A minibinder for a thioredoxin domain-containing protein

The starting design is a 73-residue minibinder of strands and helices that lays its sheet against a thioredoxin domain-containing protein from Gammaproteobacteria.

Target: MAIRQGLPRAVVAPRALRKTPCWARVLLTLGLFSGVAPGIAASGDGVLAGFERPNVQLADYRGQVVLLHFWASWCAPCLREIPALEAFYNGPYRELAERGLVVLTVSNDFRIGDVRRFQTERTLSAPIFLDMLGSLHDEMKMIGLPATAVIGRDGQVVKRLYGSQDWESPAFRAMIEGYVAN

Starting binder: SEDDKYRLAFQFKFIKDGKLYILVVFFDTKEEEILGIGLPEILKIGEVKPLKVKFSDEDKKEIKELVKEKLSQ

Modelled complex:
């Protein structure tokens, strides 16, 4: 009872006097009404905080096609696709990397320790970066997890892929090869 | 893996009483159904307190509309 009332609707004015519905208060606290202009996320020049590796800037990858893959260890569909992503990374990626493809992963885990725990239970060979407050996910205009931004050689996001992908499929391979060829 | 094409986790950040919360919603975008909800409180970077919260049917209806609104962007 009291915990439920601690959510965005704890105090409600009489309906006749309120113009803001309860769910809109969540939007206000999320900053959706602040007039944020997410234009810089389209350039792909954000900073990536390293997980047990140096920080990098997305701008450092200009000239390359970047797959920026967002995941979290608390995200069941993210975890279920990781073996296929790993197979892609250890297989077709090797040739594609020689042609300028880069795979970078970004965890939306809330604690570094959860990423470390993930590594004791699963294999993900692609570089891992951290976005523990989800700010990069927001700046890149990503929707949900898992999600992948395809960033072209000029640093522009050219495609957003939502949900699990068939990483090992010929159709996925052909799509990525199309971006790499440009 | 086919069902997973439609299964997404959404994050909605909000501040209440000076504390940051991230509402996590597991959602099936094909069936338009909530699969699960989490509400970690972010105490600081790297330190979270998971809250055990019961969501009413009305709360779930409002949360579903937030997800659908996000999907329409």
């Amino acid at each position: 009872m009291a915990i439920r009332q601690g959510l965005p609707r704890a105090v409600v004015a009489p309906r006749a006097l309120r113009k803001t519905p309860c769910w809109a208060r969540v939007l206000l606290t999320l900053g959706l009404f602040s007039g944020v202009a997410p234009g810089i996320a389209a350039s792909g020049d954000g900073v990536l905080a390293g997980f047990e590796r140096p920080n990098v800037q997305l701008a450092d990858y200009r000239g390359q096609v970047v797959l920026l893959h967002f995941w979290a260890s608390w995200c069941a569909p993210c975890l279920r696709e990781i073996p296929a992503l790993e197979a892609f990374y250890n297989g077709p990626y090797r040739e594609l990397a020689e042609r300028g493809l880069v795979v970078l992963t970004v965890s939306n885990d809330f604690r570094i320790g959860d990423v470390r725990r993930f590594q004791t239970e699963r294999t993900l060979s692609a570089p891992i970066f951290l976005d523990m407050l989800g700010s990069l996910h927001d700046e890149m205009k990503m929707i949900g997890l898992p999600a992948t931004a395809v960033i072209g050689r000029d640093g522009q996001v050219v495609k957003r892929l939502y949900g699990s992908q068939d990483w090992e499929s010929p159709a996925f391979r052909a799509m990525i090869e199309g971006y790499v060829a440009n | 893996s086919e069902d997973d094409k439609y299964r997404l986790a959404f994050q909605f950040k909000f501040i209440k009483d000076g504390k940051l919360y991230i509402l996590v919603v597991f959602f099936d975008t094909k069936e338009e159904e909530i699969l699960g909800i989490g509400l970690p409180e972010i105490l600081k970077i790297g330190e979270v307190k998971p809250l055990k919260v019961k969501f009413s049917d009305e709360d779930k209806k409002e949360i579903k509309e937030l997800v659908k609104e996000k999907l329409s962007q």

The binder's first strand forms a backbone hydrogen bond from Ala9 to target Leu145, while side chains across the sheet gather around two aromatic residues in the target's loops, Trp74 and Phe110. Salt bridges join binder Asp4 to target Arg80 and binder Lys13 to target Asp138. All structures and changes in binding here come from computation, not experiment. Each mutant is built on and compared with the baseline, the best binder so far.

Q: What happens on changing aspartate 4 to glutamate, alanine 9 to tryptophan, lysine 13 to arginine and isoleucine 45 to phenylalanine?

A: The calculation strongly disfavors this mutant. Binder Arg13 loses lysine's salt bridge to target Asp138 and its hydrogen bond to the backbone of target Leu133. Binder Glu4 keeps its salt bridge but drops a backbone hydrogen bond to target Ser164, and the binder's Phe45 leaves target Met132 and Leu133. Binder Trp9 adds packing on target Cys75 and Pro77, apparently too little to compensate, though no single swap can be blamed.

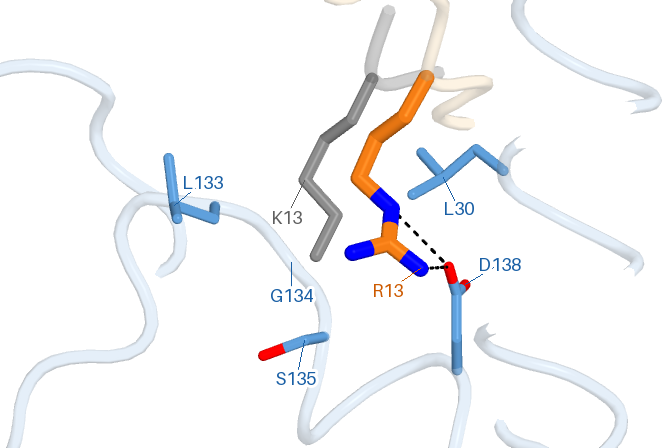
Lysine 13 to arginine, with the old side chain gray, the new one orange, and target residues including Leu133 and Asp138 blue. In every panel, a dashed line is a polar contact in that particular model; the discussion ignores those that don't recur across predictions.

Q: How about phenylalanine 27 to tyrosine, in the second strand?

A: The calculation has no real preference, so the baseline stays. Neither ring holds a lasting contact with the target, which probably leaves the added hydroxyl nothing to offer.

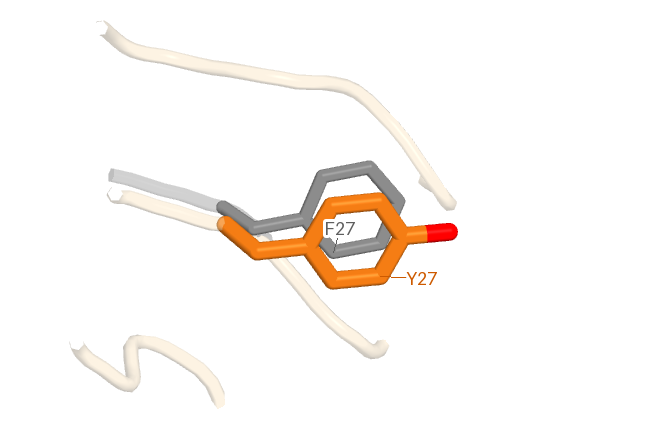
Phenylalanine 27 to tyrosine, with no target residue near enough to draw.

Q: What follows from leucine 8 to alanine, phenylalanine 12 to histidine, phenylalanine 26 to glutamate and glutamate 58 to arginine?

A: This set is heavily disfavored, and the binder can no longer be placed reliably on the target. Binder Phe26 lies against target Trp74 in the baseline, where a carboxylate may be unwelcome. Removing three hydrophobic side chains from the strands could also unsettle the fold, but there are no trustworthy new contacts to check either idea.

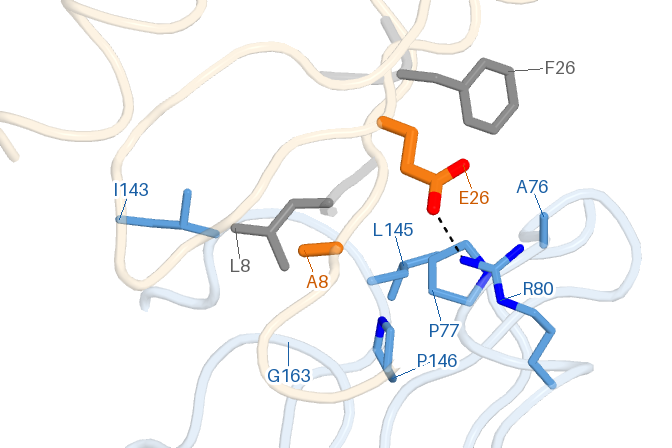
Leucine 8 to alanine and phenylalanine 26 to glutamate, with target Pro77, Arg80, Ile143 and Leu145.

Q: And phenylalanine 12 to tryptophan with proline 40 to phenylalanine?

A: The pair comes out about level and is not kept. Binder position 12 stays out of steady contact, and Phe40, in the binder's third strand, meets target Phe110 as proline does. Nearby, binder Ile42 trades target Phe110 for Leu133, suggesting that packing is merely rearranged.

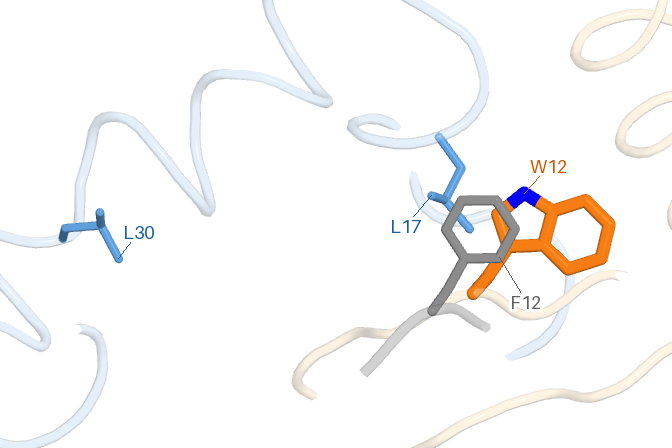
Phenylalanine 12 to tryptophan, with target Leu17 and Leu30.

Q: Where do phenylalanine 10 to tryptophan, isoleucine 15 to glutamate, aspartate 59 to histidine and leucine 66 to arginine lead?

A: They are disfavored by the calculation. Binder Trp10 keeps target Gly144 but loses Ile143, and binder Arg66 gives up leucine's nonpolar contact with target Leu27. Binder positions 15 and 59 have no steady partner before or after. As the binder shifts, its Gln11 also loses a hydrogen bond to target Asn108, so the cost may be spread over several sites.

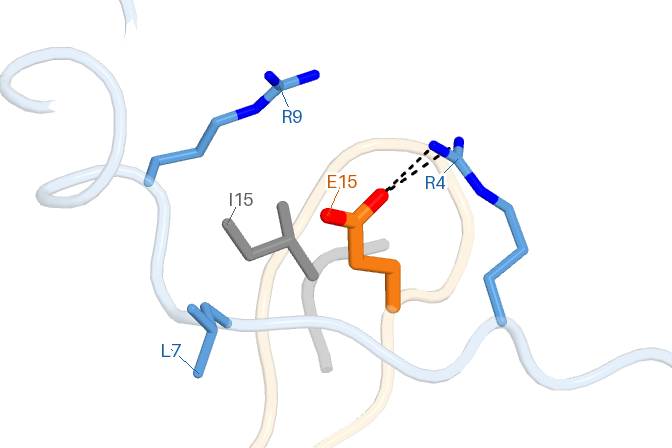
Isoleucine 15 to glutamate, the old binder overlaid on the new pose, with target Arg4, Leu7 and Arg9.

Q: What does glutamate 62 to serine do in the second helix?

A: It is neither favored nor disfavored. The short serine loses glutamate's contact with target Trp23, which therefore seems to contribute little.

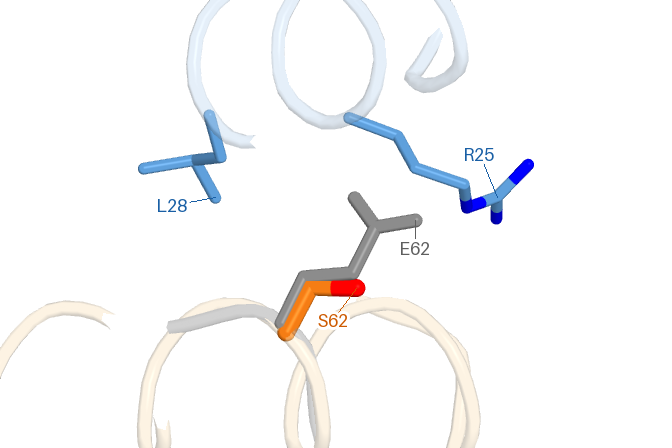
Glutamate 62 to serine, the old binder overlaid on the new pose, with target Arg25 and Leu28.

Q: How do lysine 16 to arginine, isoleucine 22 to arginine, phenylalanine 27 to tyrosine and proline 40 to phenylalanine fare together?

A: The calculation favors them, and all four enter the baseline. Binder Arg22, in the second strand, keeps isoleucine's contact with target Phe110, adds packing on Leu133 and hydrogen-bonds to the target backbone at Met132 and Leu133. Arginine can do both jobs because a long nonpolar stem carries its polar tip. Binder Arg16 newly reaches target Pro8 and Val11, binder Phe40 rests on target Phe110, and binder Tyr27 remains uninvolved. Since those last two swaps appear in earlier neutral mutants, the arginines are plausible contributors, but neither is tested alone.

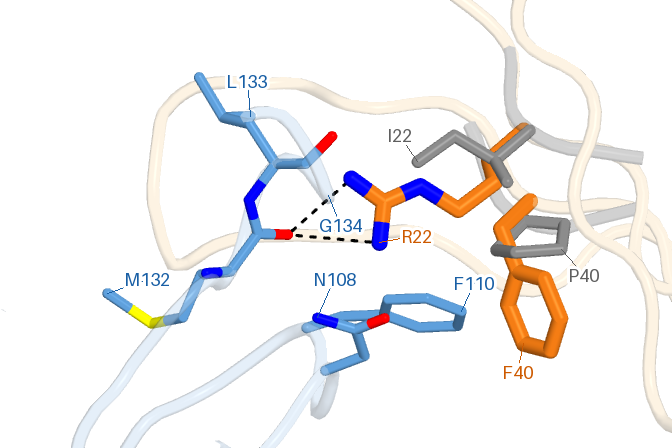
Isoleucine 22 to arginine and proline 40 to phenylalanine, with target Phe110, Met132 and Leu133.

Q: What of glutamine 11 to glycine with glycine 38 to serine?

A: This mutant is disfavored by a wide margin. In the first strand, binder Gln11 leans on target Trp74 and hydrogen-bonds to target Asn108; glycine, lacking a side chain, does neither. Binder Arg22 also lets go of target Leu133. The gap at position 11 is the likelier cause, although binder Ser38, with no steady target contact, could disturb the third strand.

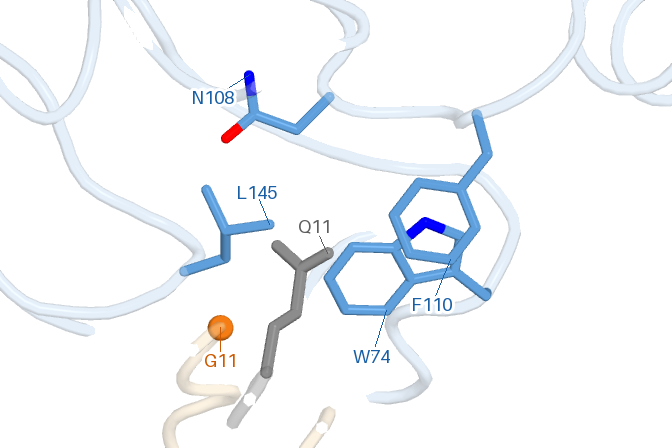
Glutamine 11 to glycine, with target Trp74, Asn108, Phe110 and Leu145.

Q: How does glycine 46 to tryptophan, in a binder loop, turn out?

A: The calculation disfavors it. Where glycine only grazes the target, the indole settles against target Ile112 and Met132, but the binder moves and its Gln11 comes off target Trp74. New packing at the rim may be a poor trade for central packing, or the loop may need glycine's flexibility.

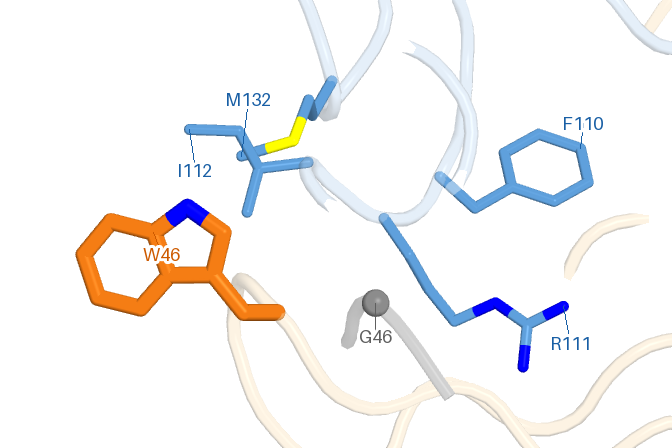
Glycine 46 to tryptophan, with target Phe110, Arg111, Ile112 and Met132.

Q: What comes of aspartate 4 to serine, arginine 16 to histidine, phenylalanine 26 to methionine and glutamine 73 to isoleucine?

A: The combination is disfavored. Binder Ser4 cannot form the salt bridge to target Arg80, binder His16 exchanges target Pro8 and Val11 for Ala2, and binder Met26 moves from target Trp74 to Pro77. The binder's terminal residue only skims target Ile143 either way. Any of these losses could matter.

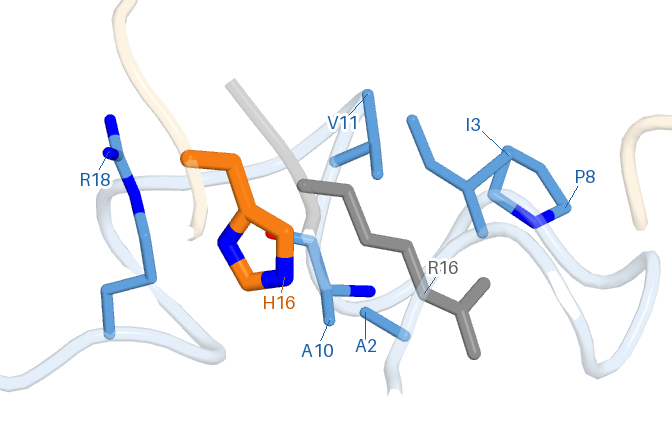
Arginine 16 to histidine, with target Ala2, Pro8 and Val11.

Q: And aspartate 4 to lysine alone, in the first helix?

A: It is disfavored by the calculation. Both the packing on target Pro77 and the salt bridge to target Arg80 disappear, leaving a faint touch on target Ser164. A positive side chain cannot pair with arginine, so this single swap suggests that the aspartate's contacts are useful.

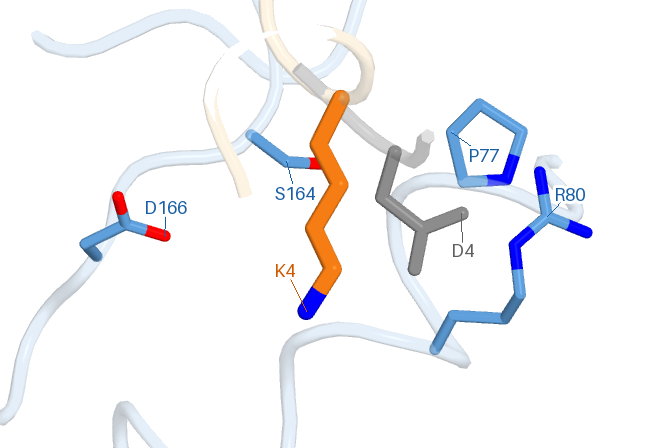
Aspartate 4 to lysine, with target Pro77, Arg80, Ser164 and Asp166.

Q: What is the effect of glutamate 58 to aspartate?

A: The calculation is essentially indifferent. This site in the binder's second helix keeps its charge, and neither acid holds on to the target.

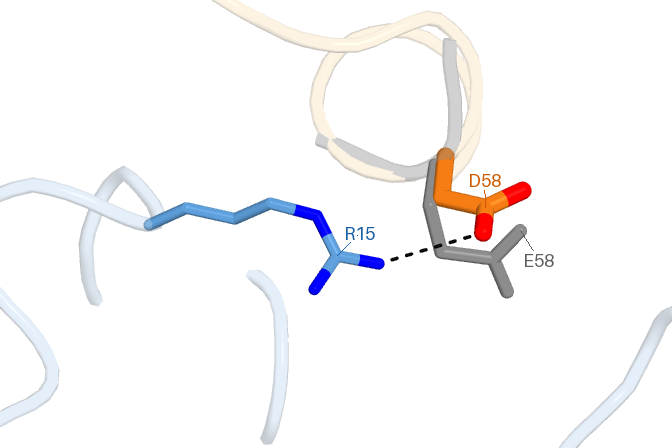
Glutamate 58 to aspartate, the old binder overlaid on the new pose, with target Arg15.

Q: How about glutamate 62 to phenylalanine?

A: It roughly ties with the baseline, which stands. Glutamate brushes target Val12, whereas the ring lies against target Arg25. Aromatic rings often pair well with arginine, yet this contact brings no clear predicted gain.

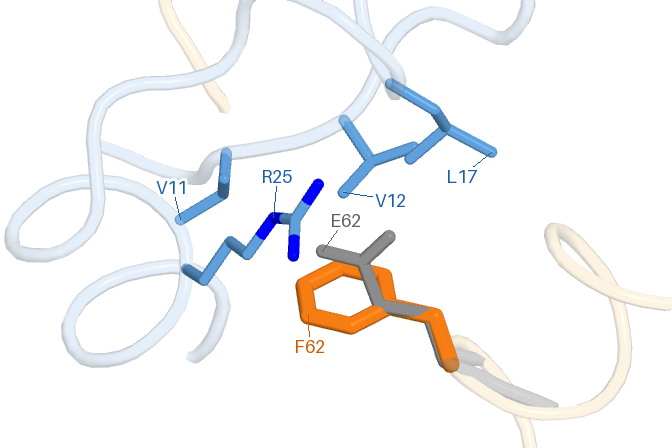
Glutamate 62 to phenylalanine, the old binder overlaid on the new pose, with target Val12, Leu17 and Arg25.

Q: What happens with glutamine 11 to isoleucine?

A: This swap is favored by the calculation and joins the baseline. Binder Ile11 gives up the hydrogen bond to target Asn108 but touches both target Trp74 and Phe110, where glutamine packs only against the first. A branched, nonpolar side chain suits a strand and these aromatic neighbors, and that fit appears to outweigh the lost bond.

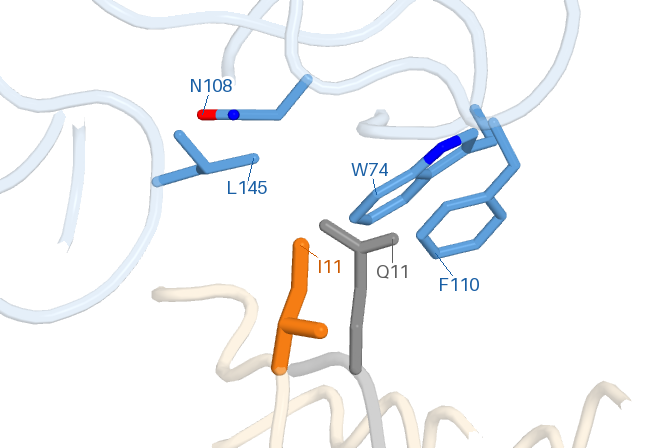
Glutamine 11 to isoleucine, with target Trp74, Asn108, Phe110 and Leu145.

Q: How do isoleucine 45 to arginine and glutamate 62 to aspartate fare?

A: Little changes in the calculation, and neither is carried forward. Binder Arg45 loses isoleucine's contact with target Leu133, and binder Arg22 its hydrogen bond there, while binder Asp62 picks up target Val12. These effects may be small or may cancel.

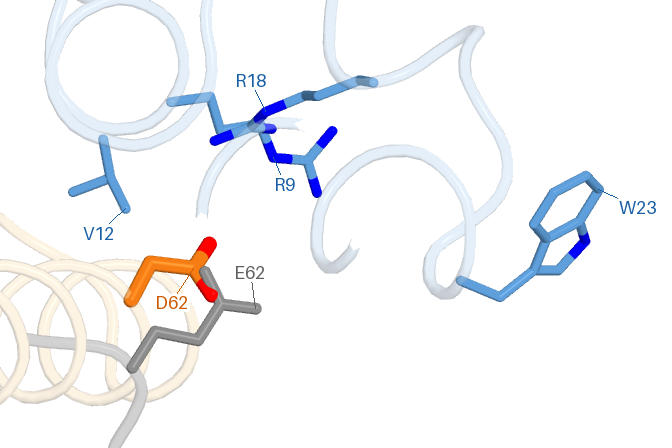
Glutamate 62 to aspartate, with target Arg9, Val12, Arg18 and Trp23.

Q: What about glutamate 62 to histidine?

A: The result is about even, so glutamate stays. Histidine finds target Ala24 where the baseline has no lasting contact, but this part of the binder seems to change partners with little consequence.

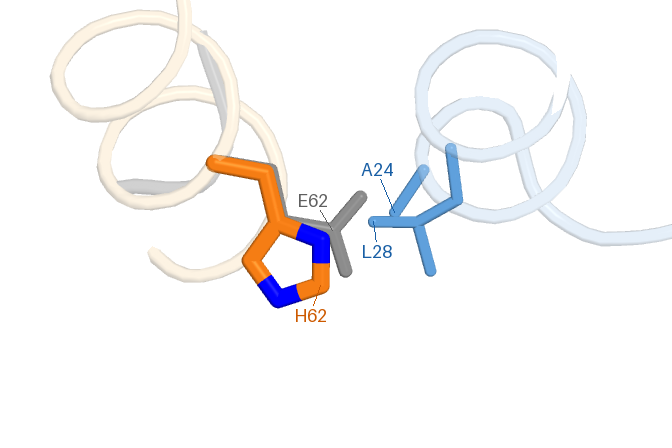
Glutamate 62 to histidine, the old binder overlaid on the new pose, with target Ala24 and Leu28.

Q: What follows from arginine 22 to phenylalanine with phenylalanine 26 to histidine?

A: The calculation favors the pair, and both are kept. Binder Phe22 gives up arginine's hydrogen bond to the backbone of target Leu133 and instead packs against that residue as well as target Phe110. Binder His26, still a flat ring, preserves the contact with target Trp74, and binder Arg7 gains one with target Pro77. Better nonpolar packing at position 22 is a reasonable explanation, though the two swaps are not separated.

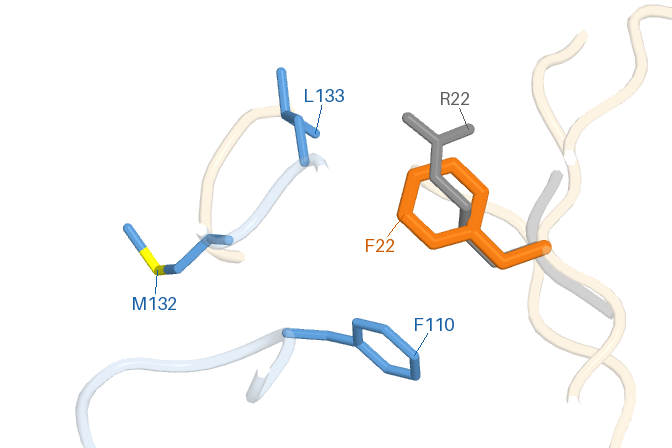
Arginine 22 to phenylalanine, with target Phe110, Met132 and Leu133.

That mutant is the best overall, strongly favored over the start and with a confidently predicted interface. It differs from the starting binder by Ile11, Arg16, Phe22, His26, Tyr27 and Phe40.

Final binder: SEDDKYRLAFIFKFIRDGKLYFLVVHYDTKEEEILGIGLFEILKIGEVKPLKVKFSDEDKKEIKELVKEKLSQ

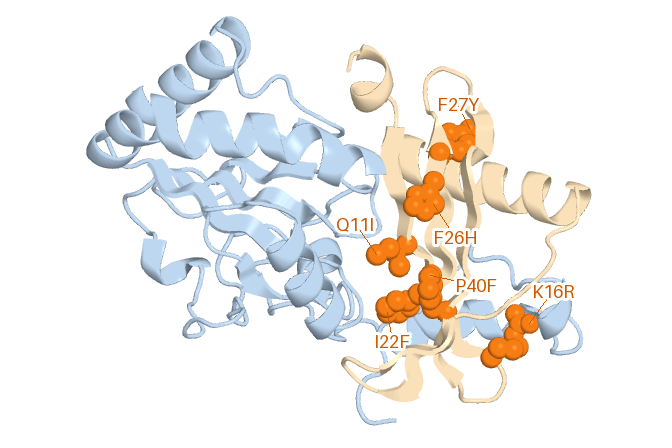
The whole final complex, with the target pale blue, the binder pale orange and side chains that differ from the start as orange spheres.

So what does this target want? The predictions favor a sheet that covers target Trp74 and Phe110 with mostly nonpolar side chains and pairs its backbone with target Leu145. The clearest preference is for a branched hydrophobic residue at binder position 11, touching both rings. Around it, the favored binder has Ala9, Val24, Phe40 and Val48, a phenylalanine at 22 spanning target Phe110 and Leu133, and a ring at 26 against target Trp74. At the edges, the predictions favor aspartate at binder position 4 for target Arg80 and, less certainly, lysine at 13 for target Asp138.

They disfavor lysine at binder position 4 and tryptophan at 46. On the evidence of combined swaps, they also argue against emptying position 11 or removing the ring at 26. The swaps tried at binder position 62 make little difference, as do conservative ones at 27 and 58, so the predicted gains appear to lie mainly around the target's aromatic pair.